# Antibody Fv substitutions against an Arthrobacter DUF4398 protein

The target is a DUF4398 domain-containing protein from Arthrobacter, and the binder is an antibody Fv.

Target sequence: MSRLRMVSVAAVLLAGTALTGCESAGLEPGTAEELQGEVSAVTEAASAGRYQEALQDLDDLTVRLETATRQGEVSANRGQRIGEAIDAVRLSLETEISLQK

Starting Fv: VH: QVQLVQSGAEVKKPGASVKVSCKAFGYNLKVYSIHWVRQAPGQGLEWVGWIRPDDGDTNYAQKFQGRVTMTRDTSISTAYMELSRLRSDDTAVYYCARAKRVGFQPGTLEYWGQGTMVTVSS VL: DIQMTQSPSSVSASVGDRVTIACRASQSIDDNLNWYQQRPGKAPQLLIYAASSLQSGVPSRFSGSGSGTDFTLTINSLQPEDFATYYCQQNYSEPITFGGGTKLEIK

This is the structural model for those sequences.
């Protein structure tokens, strides 16, 4: 269950960071590259079972997305969609960390 | 899990300052905005302002502008509110509260500290 | 500033009753309306956000409705632990503002 959700969230986040086209200012290319790198870090740590590290990486992604959205580097709609995916992944990671105790 | 623990009650004289702390447990303080809300005895809730712990940005209600300072120290997971030039009508319980993730539902106050009574008496 | 008006200011009801509490905004706030419960001597707790969304861990006997300027909190099958003061709060614009509160007393 958790592995399947994380794979889905990573796919959505990666797709979201590659946007171009009619929605101008929806996602700046340099910001997309940064966000994709941060998504890769979360995905790698989570798939290796390093859940606390994955959560720290997810925190960094969350803060970067927040800043990017406030500065107009990510549209409000895209920020919301990525943010909802982050929220789902965070719940999964917190659950996995809780089970280790 | 998520818990906000505030510093203890304070008794102050008019003209003094008070600094209330709010220590966060169970999550990374940097990720969520912290709001401060006060409640005078027998009265309703009044918003004081917020701090974004990631960059330290703040916004204060106009009536507190120039008297309130909100800060944080992420290394100890703690937010602070300092109120200066206290008057008797600043007597209230001061709450810190964590908002839901900033972005599309700012100012929805999900978790609250236990409150800090500040009494200002002459 | 957006003013939030709650009614009634207090209500007495019995265990098992259905209670409704109204909140009116001085201008349209879409669905940007939260409800909080505050038990005596305790911090507020979030019940409802976005006018009608139930916060995790809140009993399903609580529900919220409305949009624009008129909002309602409903408590079905009132329980003894529901004795508290209830506040609405808008997060449409800053400064964030709260209603004056509705004190629910159990007979």
């Amino acid at each position: 269950m958790s592995r399947l959700r994380m794979v889905s969230v990573a796919a959505v986040l990666l797709a979201g960071t590659a946007l171009t086209g009619c929605e101008s200012a929806g996602l700046e290319p340099g910001t997309a590259e940064e966000l994709q790198g941060e998504v890769s870090a979360v995905t790698e740590a989570a798939s290796a079972g390093r859940y606390q590290e994955a959560l720290q990486d997810l925190d960094d992604l969350t803060v970067r997305l927040e800043t990017a959205t406030r500065q107009g580097e990510v549209s409000a709609n895209r920020g919301q969609r990525i943010g909802e995916a982050i929220d789902a992944v965070r719940l999964s990671l917190e659950t996995e960390i809780s089970l280790q105790k | 899990q998520v818990q906000l623990v505030q510093s203890g009650a304070e008794v102050k004289k008019p003209g003094a300052s008070v600094k209330v702390s709010c220590k966060a447990f169970g999550y990374n303080l940097k990720v969520y905005s912290i709001h401060w809300v006060r409640q005078a005895p027998g009265q309703g809730l009044e918003w004081v302002g917020w701090i974004r712990p990631d960059d330290g940005d703040t916004n204060y209600a106009q009536k507190f502008q120039g008297r309130v300072t909100m800060t944080r120290d992420t290394s100890i997971s703690t937010a602070y509110m300092e109120l200066s030039r206290l008057r008797s009508d600043d007597t209230a319980v001061y709450y810190c509260a964590r908002a839901k993730r900033v972005g599309f539902q700012p100012g929805t106050l999900e978790y609250w500290g236990q409150g800090t009574m500040v009494t200002v008496s002459s | 500033d957006i003013q939030m008006t709650q009614s009634p200011s207090s209500v007495s009801a019995s265990v098992g009753d259905r209670v409704t509490i109204a909140c009116r905004a001085s201008q349209s706030i879409d669905d940007n309306l939260n409800w909080y419960q505050q038990r005596p001597g305790k911090a507020p707790q979030l019940l409802i956000y976005a006018a009608s969304s139930l916060q995790s861990g809140v009993p399903s006997r609580f529900s919220g409705s409305g949009s624009g300027t008129d909002f309602t909190l409903t408590i079905n099958s009132l329980q003894p632990e529901d004795f508290a003061t209830y506040y609405c709060q808008q997060n449409y614009s800053e400064p964030i503002t709260f209603g004056g509160g509705t004190k629910l007393e159990i007979k």

The site spans two helical stretches, Asp59 to Arg70 and Gly79 to Arg90, which mix charged and nonpolar side chains. Binder residues carry H: (heavy) or L: (light), target residues have no prefix, and numbering is sequential along each chain. All structures and outcomes here are computed predictions, not measurements. Each mutant is built on and compared with the reference, the best design so far.

## The charged patch at Glu66 and Arg70

With H:Arg52Ser, H:Asp55Gly and H:Phe104Arg, the predicted interface is far worse than that of the starting reference. Originally, H:Arg52 forms a salt bridge with Glu66, H:Asp55 forms one with Arg70, and H:Phe104 rests against Gln80 and Glu84. The mutant has no reliable placement, plausibly because both bridging side chains are gone.

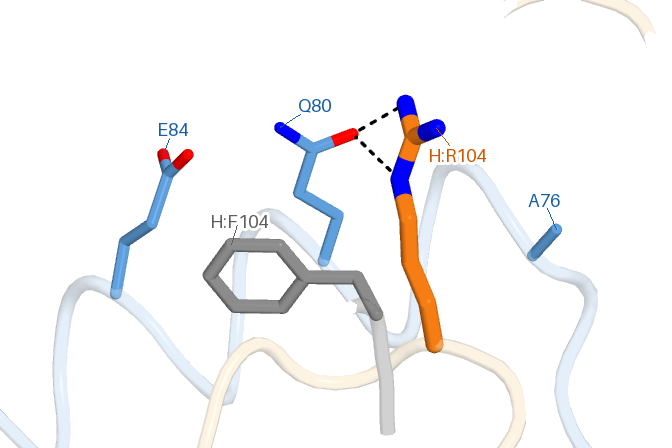
H:Phe104Arg near Ala76, Gln80 and Glu84, with the old side chain gray, the new one orange and target residues blue. Only one of the repeated predictions is pictured each time, with dashes for its possible hydrogen bonds; the text counts only contacts that most of the models share.

With H:Arg52Glu and H:Phe104Leu, the Fv is predicted to grip the target worse, and its position is uncertain. Glutamate may repel the arginine's former partner Glu66, while leucine offers Gln80 and Glu84 less surface than phenylalanine.

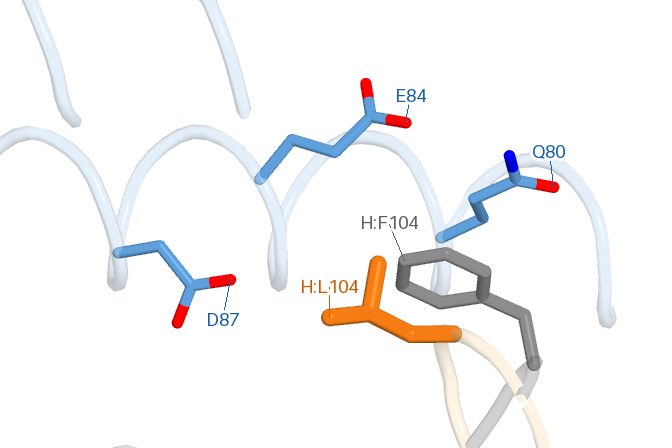
H:Phe104Leu near Gln80, Glu84 and Asp87.

## CDR-H3 and CDR-H2 along the helices

Modelled binding improves with H:Arg101Gly and H:Val102Ile, and this mutant becomes the reference. Glycine gives up the arginine's Asp87 salt bridge and its contacts with Thr62 and Gly83, while isoleucine reaches Leu65 and Thr69 as well as Glu66. The Fv shifts: H:Asp57 pairs with Arg70, H:Arg52 settles against Glu66, and H:Phe104 leaves Gln80. Better seating may outweigh the lost bridge, though neither substitution is isolated.

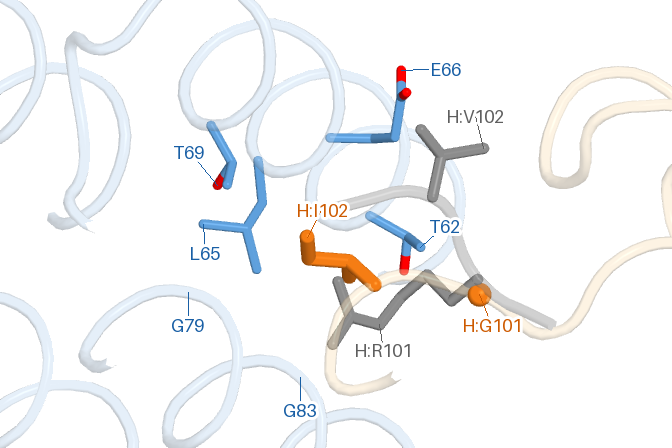
H:Val102Ile and H:Arg101Gly near Thr62, Leu65, Glu66 and Thr69, with the old binder overlaid on the new pose.

H:Arg52Ser alone is predicted to be highly unfavorable for binding. The arginine lies against Glu66 and Arg70, bridges to Glu66 and hydrogen-bonds to Thr67. Serine is probably too short to cover this patch, and no dependable pose emerges.

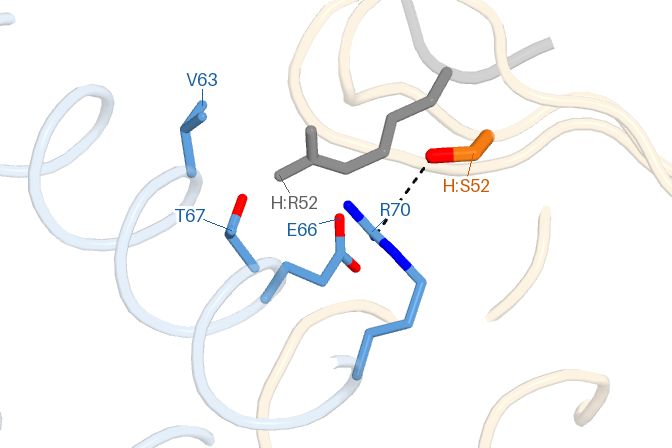
H:Arg52Ser near Val63, Glu66, Thr67 and Arg70.

The computed interface for H:Asp54Ile, H:Asp57Thr and H:Ile102Tyr is far poorer than the reference's. The original residues contact Val63, Arg70 and the Leu65, Glu66 and Thr69 patch, respectively. Threonine cannot keep the Arg70 salt bridge and tyrosine may be too bulky, but the new contacts are unresolved.

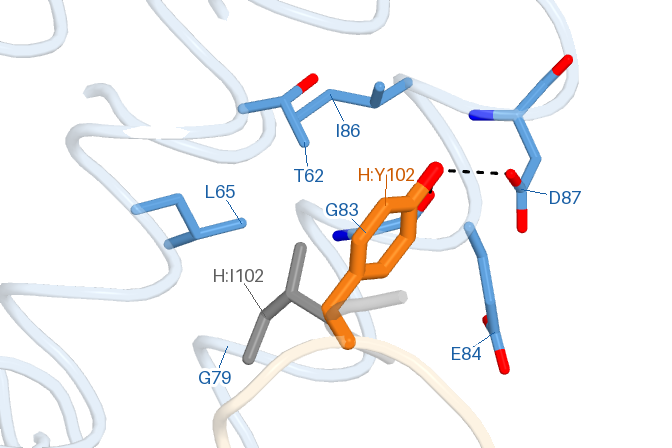
H:Ile102Tyr near Thr62, Leu65, Gly83 and Ile86.

With H:Asn28Gln and H:Asp54Leu, the expected grip is much weaker. In the reference, H:Asn28 hydrogen-bonds to Asp59 and H:Asp54 sits against Val63; the mutant lacks a settled pose. A hydrophobic residue at H:54 again accompanies a loss despite its nonpolar neighbor, although other substitutions could be responsible both times.

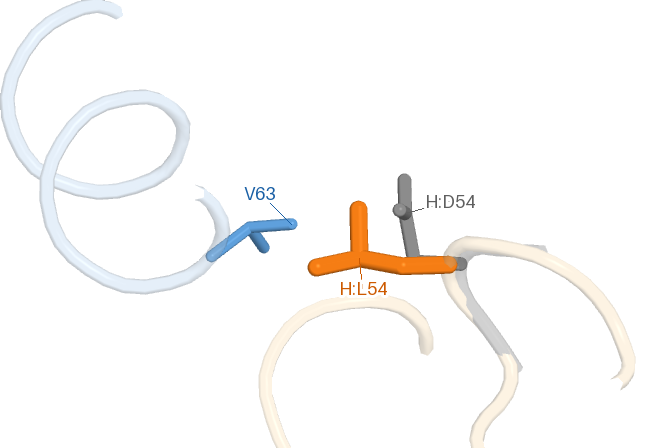
H:Asp54Leu beside Val63, overlaid on the reference pose.

## The rim of the interface

Predicted binding worsens with H:Lys100Arg and L:Leu33Val. Neither position holds a steady target contact before or after, so the contacts do not explain the result.

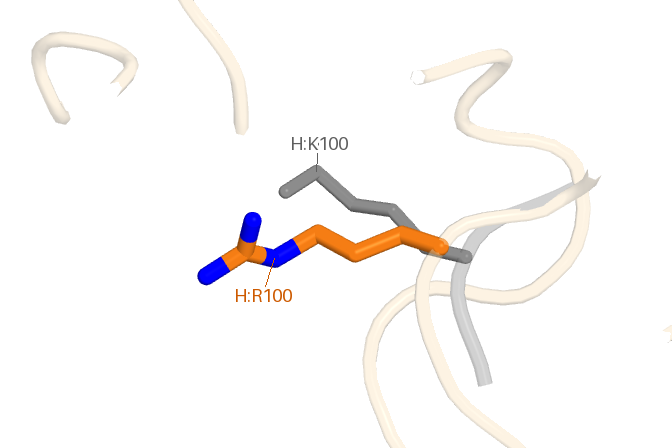
H:Lys100Arg, with no target residue close enough to draw.

H:Tyr32Trp with H:Phe104Arg is computed to be strongly unfavorable for binding. The original rings only graze Arg90 and Asp87, respectively, yet the mutant cannot be placed with confidence. Such light contacts explain little, and altered loop shape may contribute.

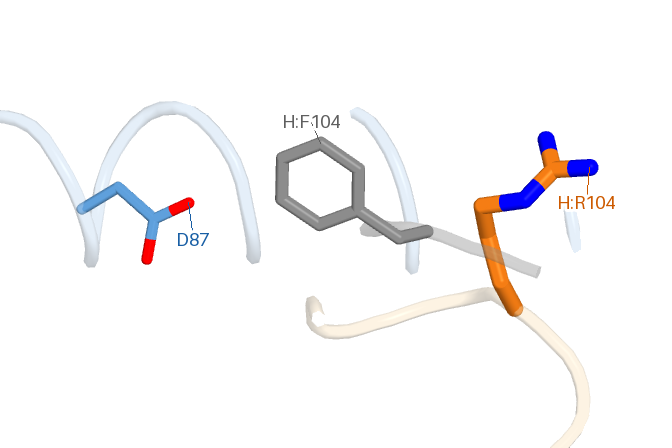
H:Phe104Arg beside Asp87, overlaid on the reference pose.

## The helix face from Asp59 to Arg70

H:Val31Asn, H:Arg52Gln and H:Gly103His give a predicted interface far worse than the reference's, with no clear geometry. Asparagine puts a polar group where valine meets Asp59 and Thr62, and glutamine cannot form the Glu66 salt bridge. Histidine adds bulk where glycine skims Gln80 and Gly83. Any of these could matter.

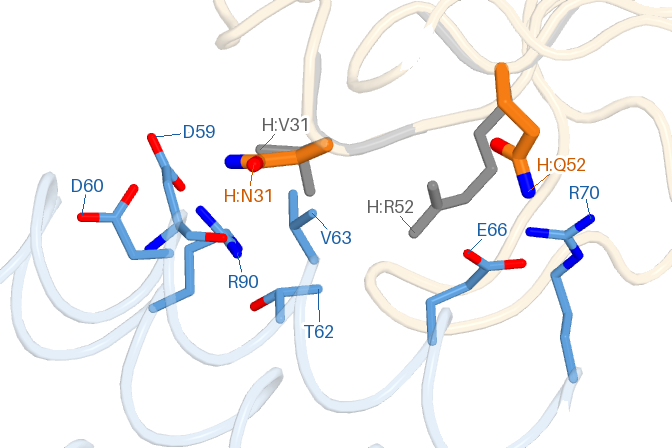
H:Arg52Gln and H:Val31Asn near Asp59, Thr62, Glu66 and Arg70, overlaid on the reference pose.

With H:Val31Met and H:Arg52Tyr, the modelled grip is much poorer and the pose doubtful. Methionine may overfill the valine's place against Asp59 and Thr62, while tyrosine replaces the charge paired with Glu66 by a hydroxyl-bearing ring. Their effects cannot be separated.

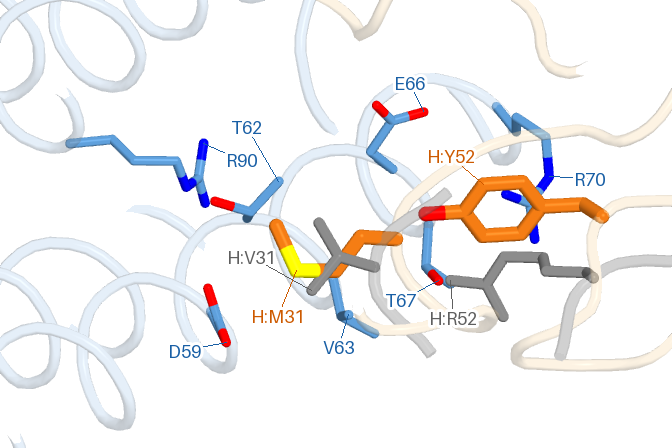
H:Arg52Tyr and H:Val31Met near Asp59, Thr62, Glu66 and Arg70.

Expected binding falls sharply with H:Ile102Lys, H:Gly103Phe and L:Ile96Leu, leaving no trustworthy pose. Lysine brings charge to the position that covers Leu65, Glu66 and Thr69, and phenylalanine may crowd Gln80 and Gly83. L:Ile96 has no steady target contact to lose.

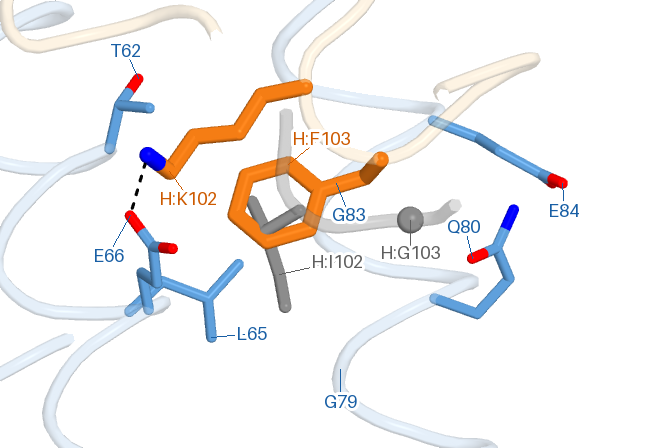
H:Gly103Phe and H:Ile102Lys near Leu65, Glu66, Gln80 and Gly83.

H:Val31Asn alone is predicted to be very unfavorable for binding, and the Fv loses its defined placement. Asparagine is close to valine in size, so the contact with Asp59 and Thr62 probably depends on valine's branched shape or nonpolar surface.

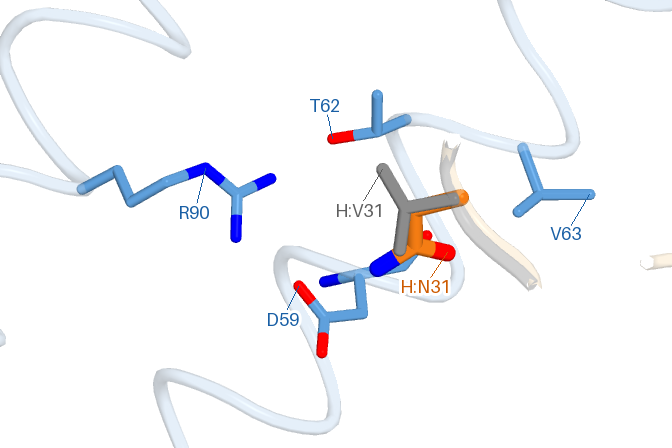
H:Val31Asn near Asp59, Thr62 and Val63, overlaid on the reference pose.

The predicted interface with H:Arg52Phe is better than the reference's, and the substitution is carried forward. Phenylalanine loses the Glu66 salt bridge and Thr67 hydrogen bond, but still lies against Glu66 and Arg70, adds Val63 and removes a positive charge beside Arg70. Given the serine result, covering this patch seems more important than the bridge. The earlier tyrosine mutant may suffer from its hydroxyl or from the accompanying H:Val31Met.

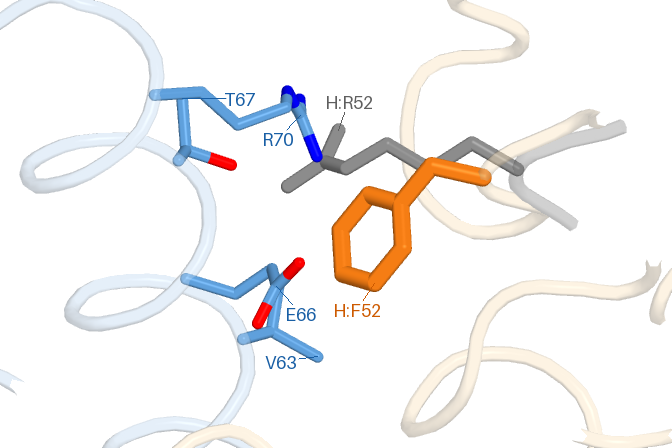
H:Arg52Phe near Val63, Glu66, Thr67 and Arg70.

## The heavy-chain loops around Glu66

With H:Ser33Phe, H:Ile102Val and H:Phe104Gly, the Fv is predicted to grip better and becomes the reference. H:Phe33 brushes Glu66 and Arg70, where serine has no steady contact. H:Val102 keeps the isoleucine's contacts and adds Gly79 and a backbone hydrogen bond to Glu66, while H:Val31 gains Val63. H:Gly104 grazes Asp87 as phenylalanine does. The fit may be closer overall, but no single substitution can be credited.

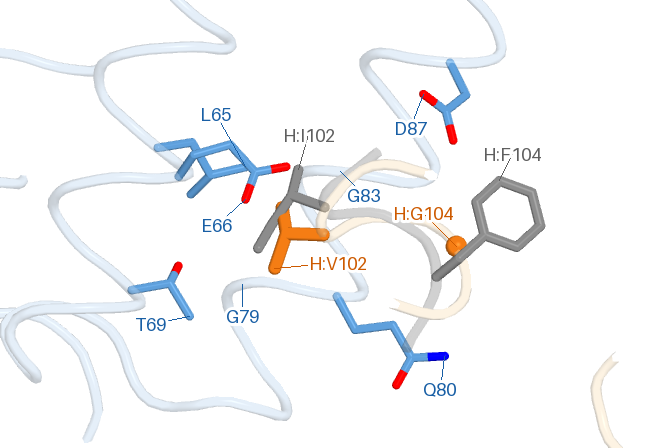
H:Ile102Val and H:Phe104Gly near Leu65, Glu66, Thr69, Gly79 and Asp87.

Computed binding worsens greatly with H:Asp54Arg, H:Gly101Asn and H:Val102Gln, and the pose is indeterminate. Arginine reverses the charge beside Val63, and asparagine adds a side chain where glycine skims Glu66. Glutamine probably disrupts the valine's packing around Leu65 and Thr69.

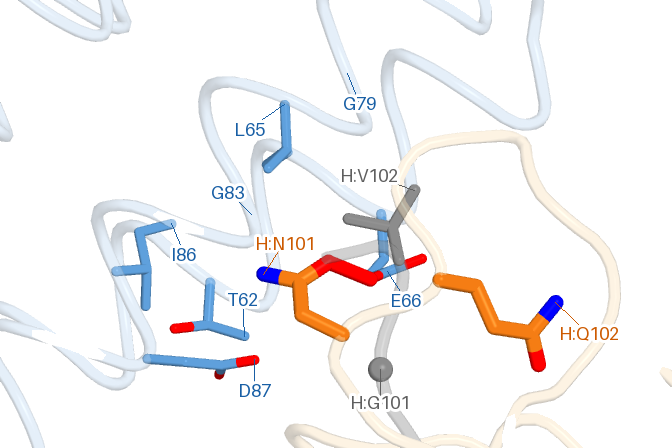
H:Val102Gln and H:Gly101Asn near Thr62, Leu65, Glu66 and Gly79.

H:Lys30Trp, H:Tyr32Asp and H:Gly103Trp are together modelled as highly unfavorable for binding. They remove the lysine that pairs with Asp60 and touches Val63, and the tyrosine that hydrogen-bonds to Arg90. Tryptophan at H:103 may also collide with the helix around Gly83, though no reliable pose confirms this.

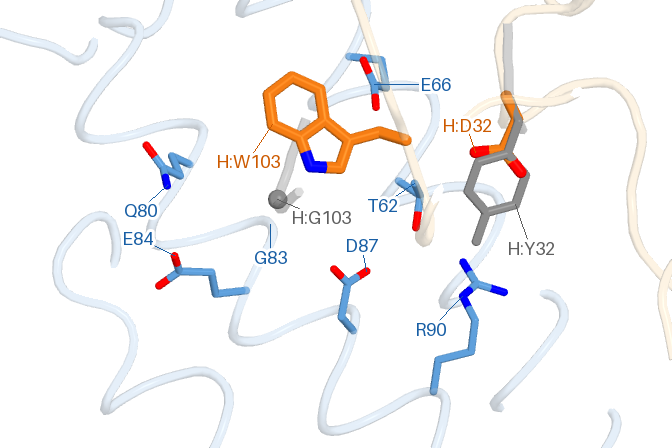
H:Gly103Trp and H:Tyr32Asp near Gln80, Gly83, Asp87 and Arg90, overlaid on the reference pose.

With H:Phe33Arg and H:Gly104Tyr, the predicted interface is better than the reference's, and both are kept. H:Arg33 turns a light contact into a salt bridge with Glu66, despite the nearby like charge of Arg70, while H:Tyr104 still only brushes Asp87. H:Asp57 gains packing against Arg70, and the hydrogen bonds from H:Asn28 to Asp59 and H:Val102 to Glu66 disappear. The new bridge is a plausible cause, but it is not tested alone.

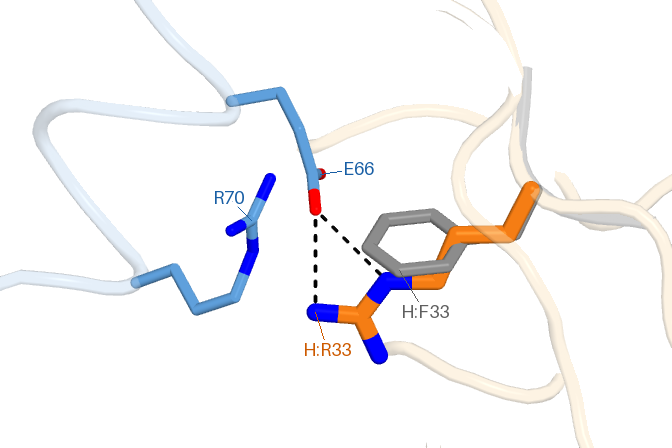
H:Phe33Arg beside Glu66 and Arg70.

## The whole interface

This last mutant is the best design, with predicted binding far better than the start's. Its net substitutions are H:Ser33Arg, H:Arg52Phe, H:Arg101Gly and H:Phe104Tyr.

Final Fv: VH: QVQLVQSGAEVKKPGASVKVSCKAFGYNLKVYRIHWVRQAPGQGLEWVGWIFPDDGDTNYAQKFQGRVTMTRDTSISTAYMELSRLRSDDTAVYYCARAKGVGYQPGTLEYWGQGTMVTVSS VL: DIQMTQSPSSVSASVGDRVTIACRASQSIDDNLNWYQQRPGKAPQLLIYAASSLQSGVPSRFSGSGSGTDFTLTINSLQPEDFATYYCQQNYSEPITFGGGTKLEIK

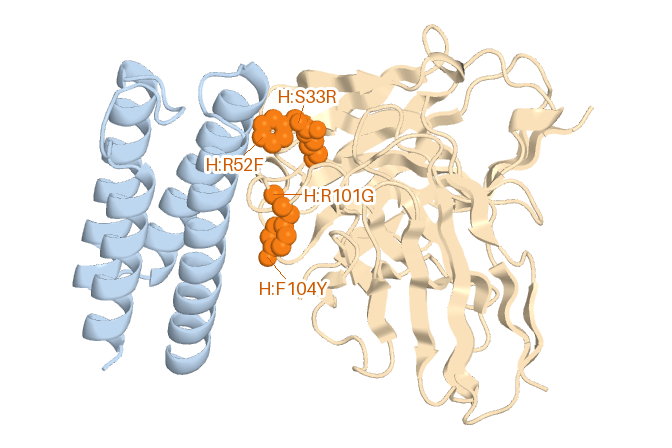
The final complex, with the target pale blue, the binder pale orange and side chains that differ from the start as orange spheres.

The predictions favor a heavy-chain interface with a nonpolar center: valine at H:31 against Asp59 and Thr62, phenylalanine at H:52 over Val63 and Glu66, and valine or isoleucine at H:102 against Leu65 and Thr69. Around it they favor complementary charges, with H:Lys30 facing Asp60, H:Arg33 facing Glu66, and H:Asp55 and H:Asp57 facing Arg70. The best design also has H:Tyr32 bonded to Arg90, H:Asp54 against Val63, and glycines at H:101 and H:103, while H:104 accommodates glycine or an aromatic ring.

The clearest things to avoid are asparagine at H:31 and serine at H:52, each predicted to be very costly alone. On the weaker evidence of combined substitutions, the predictions also disfavor replacing H:Asp54, long polar or aromatic side chains at H:102, bulk at H:103 and arginine at H:104.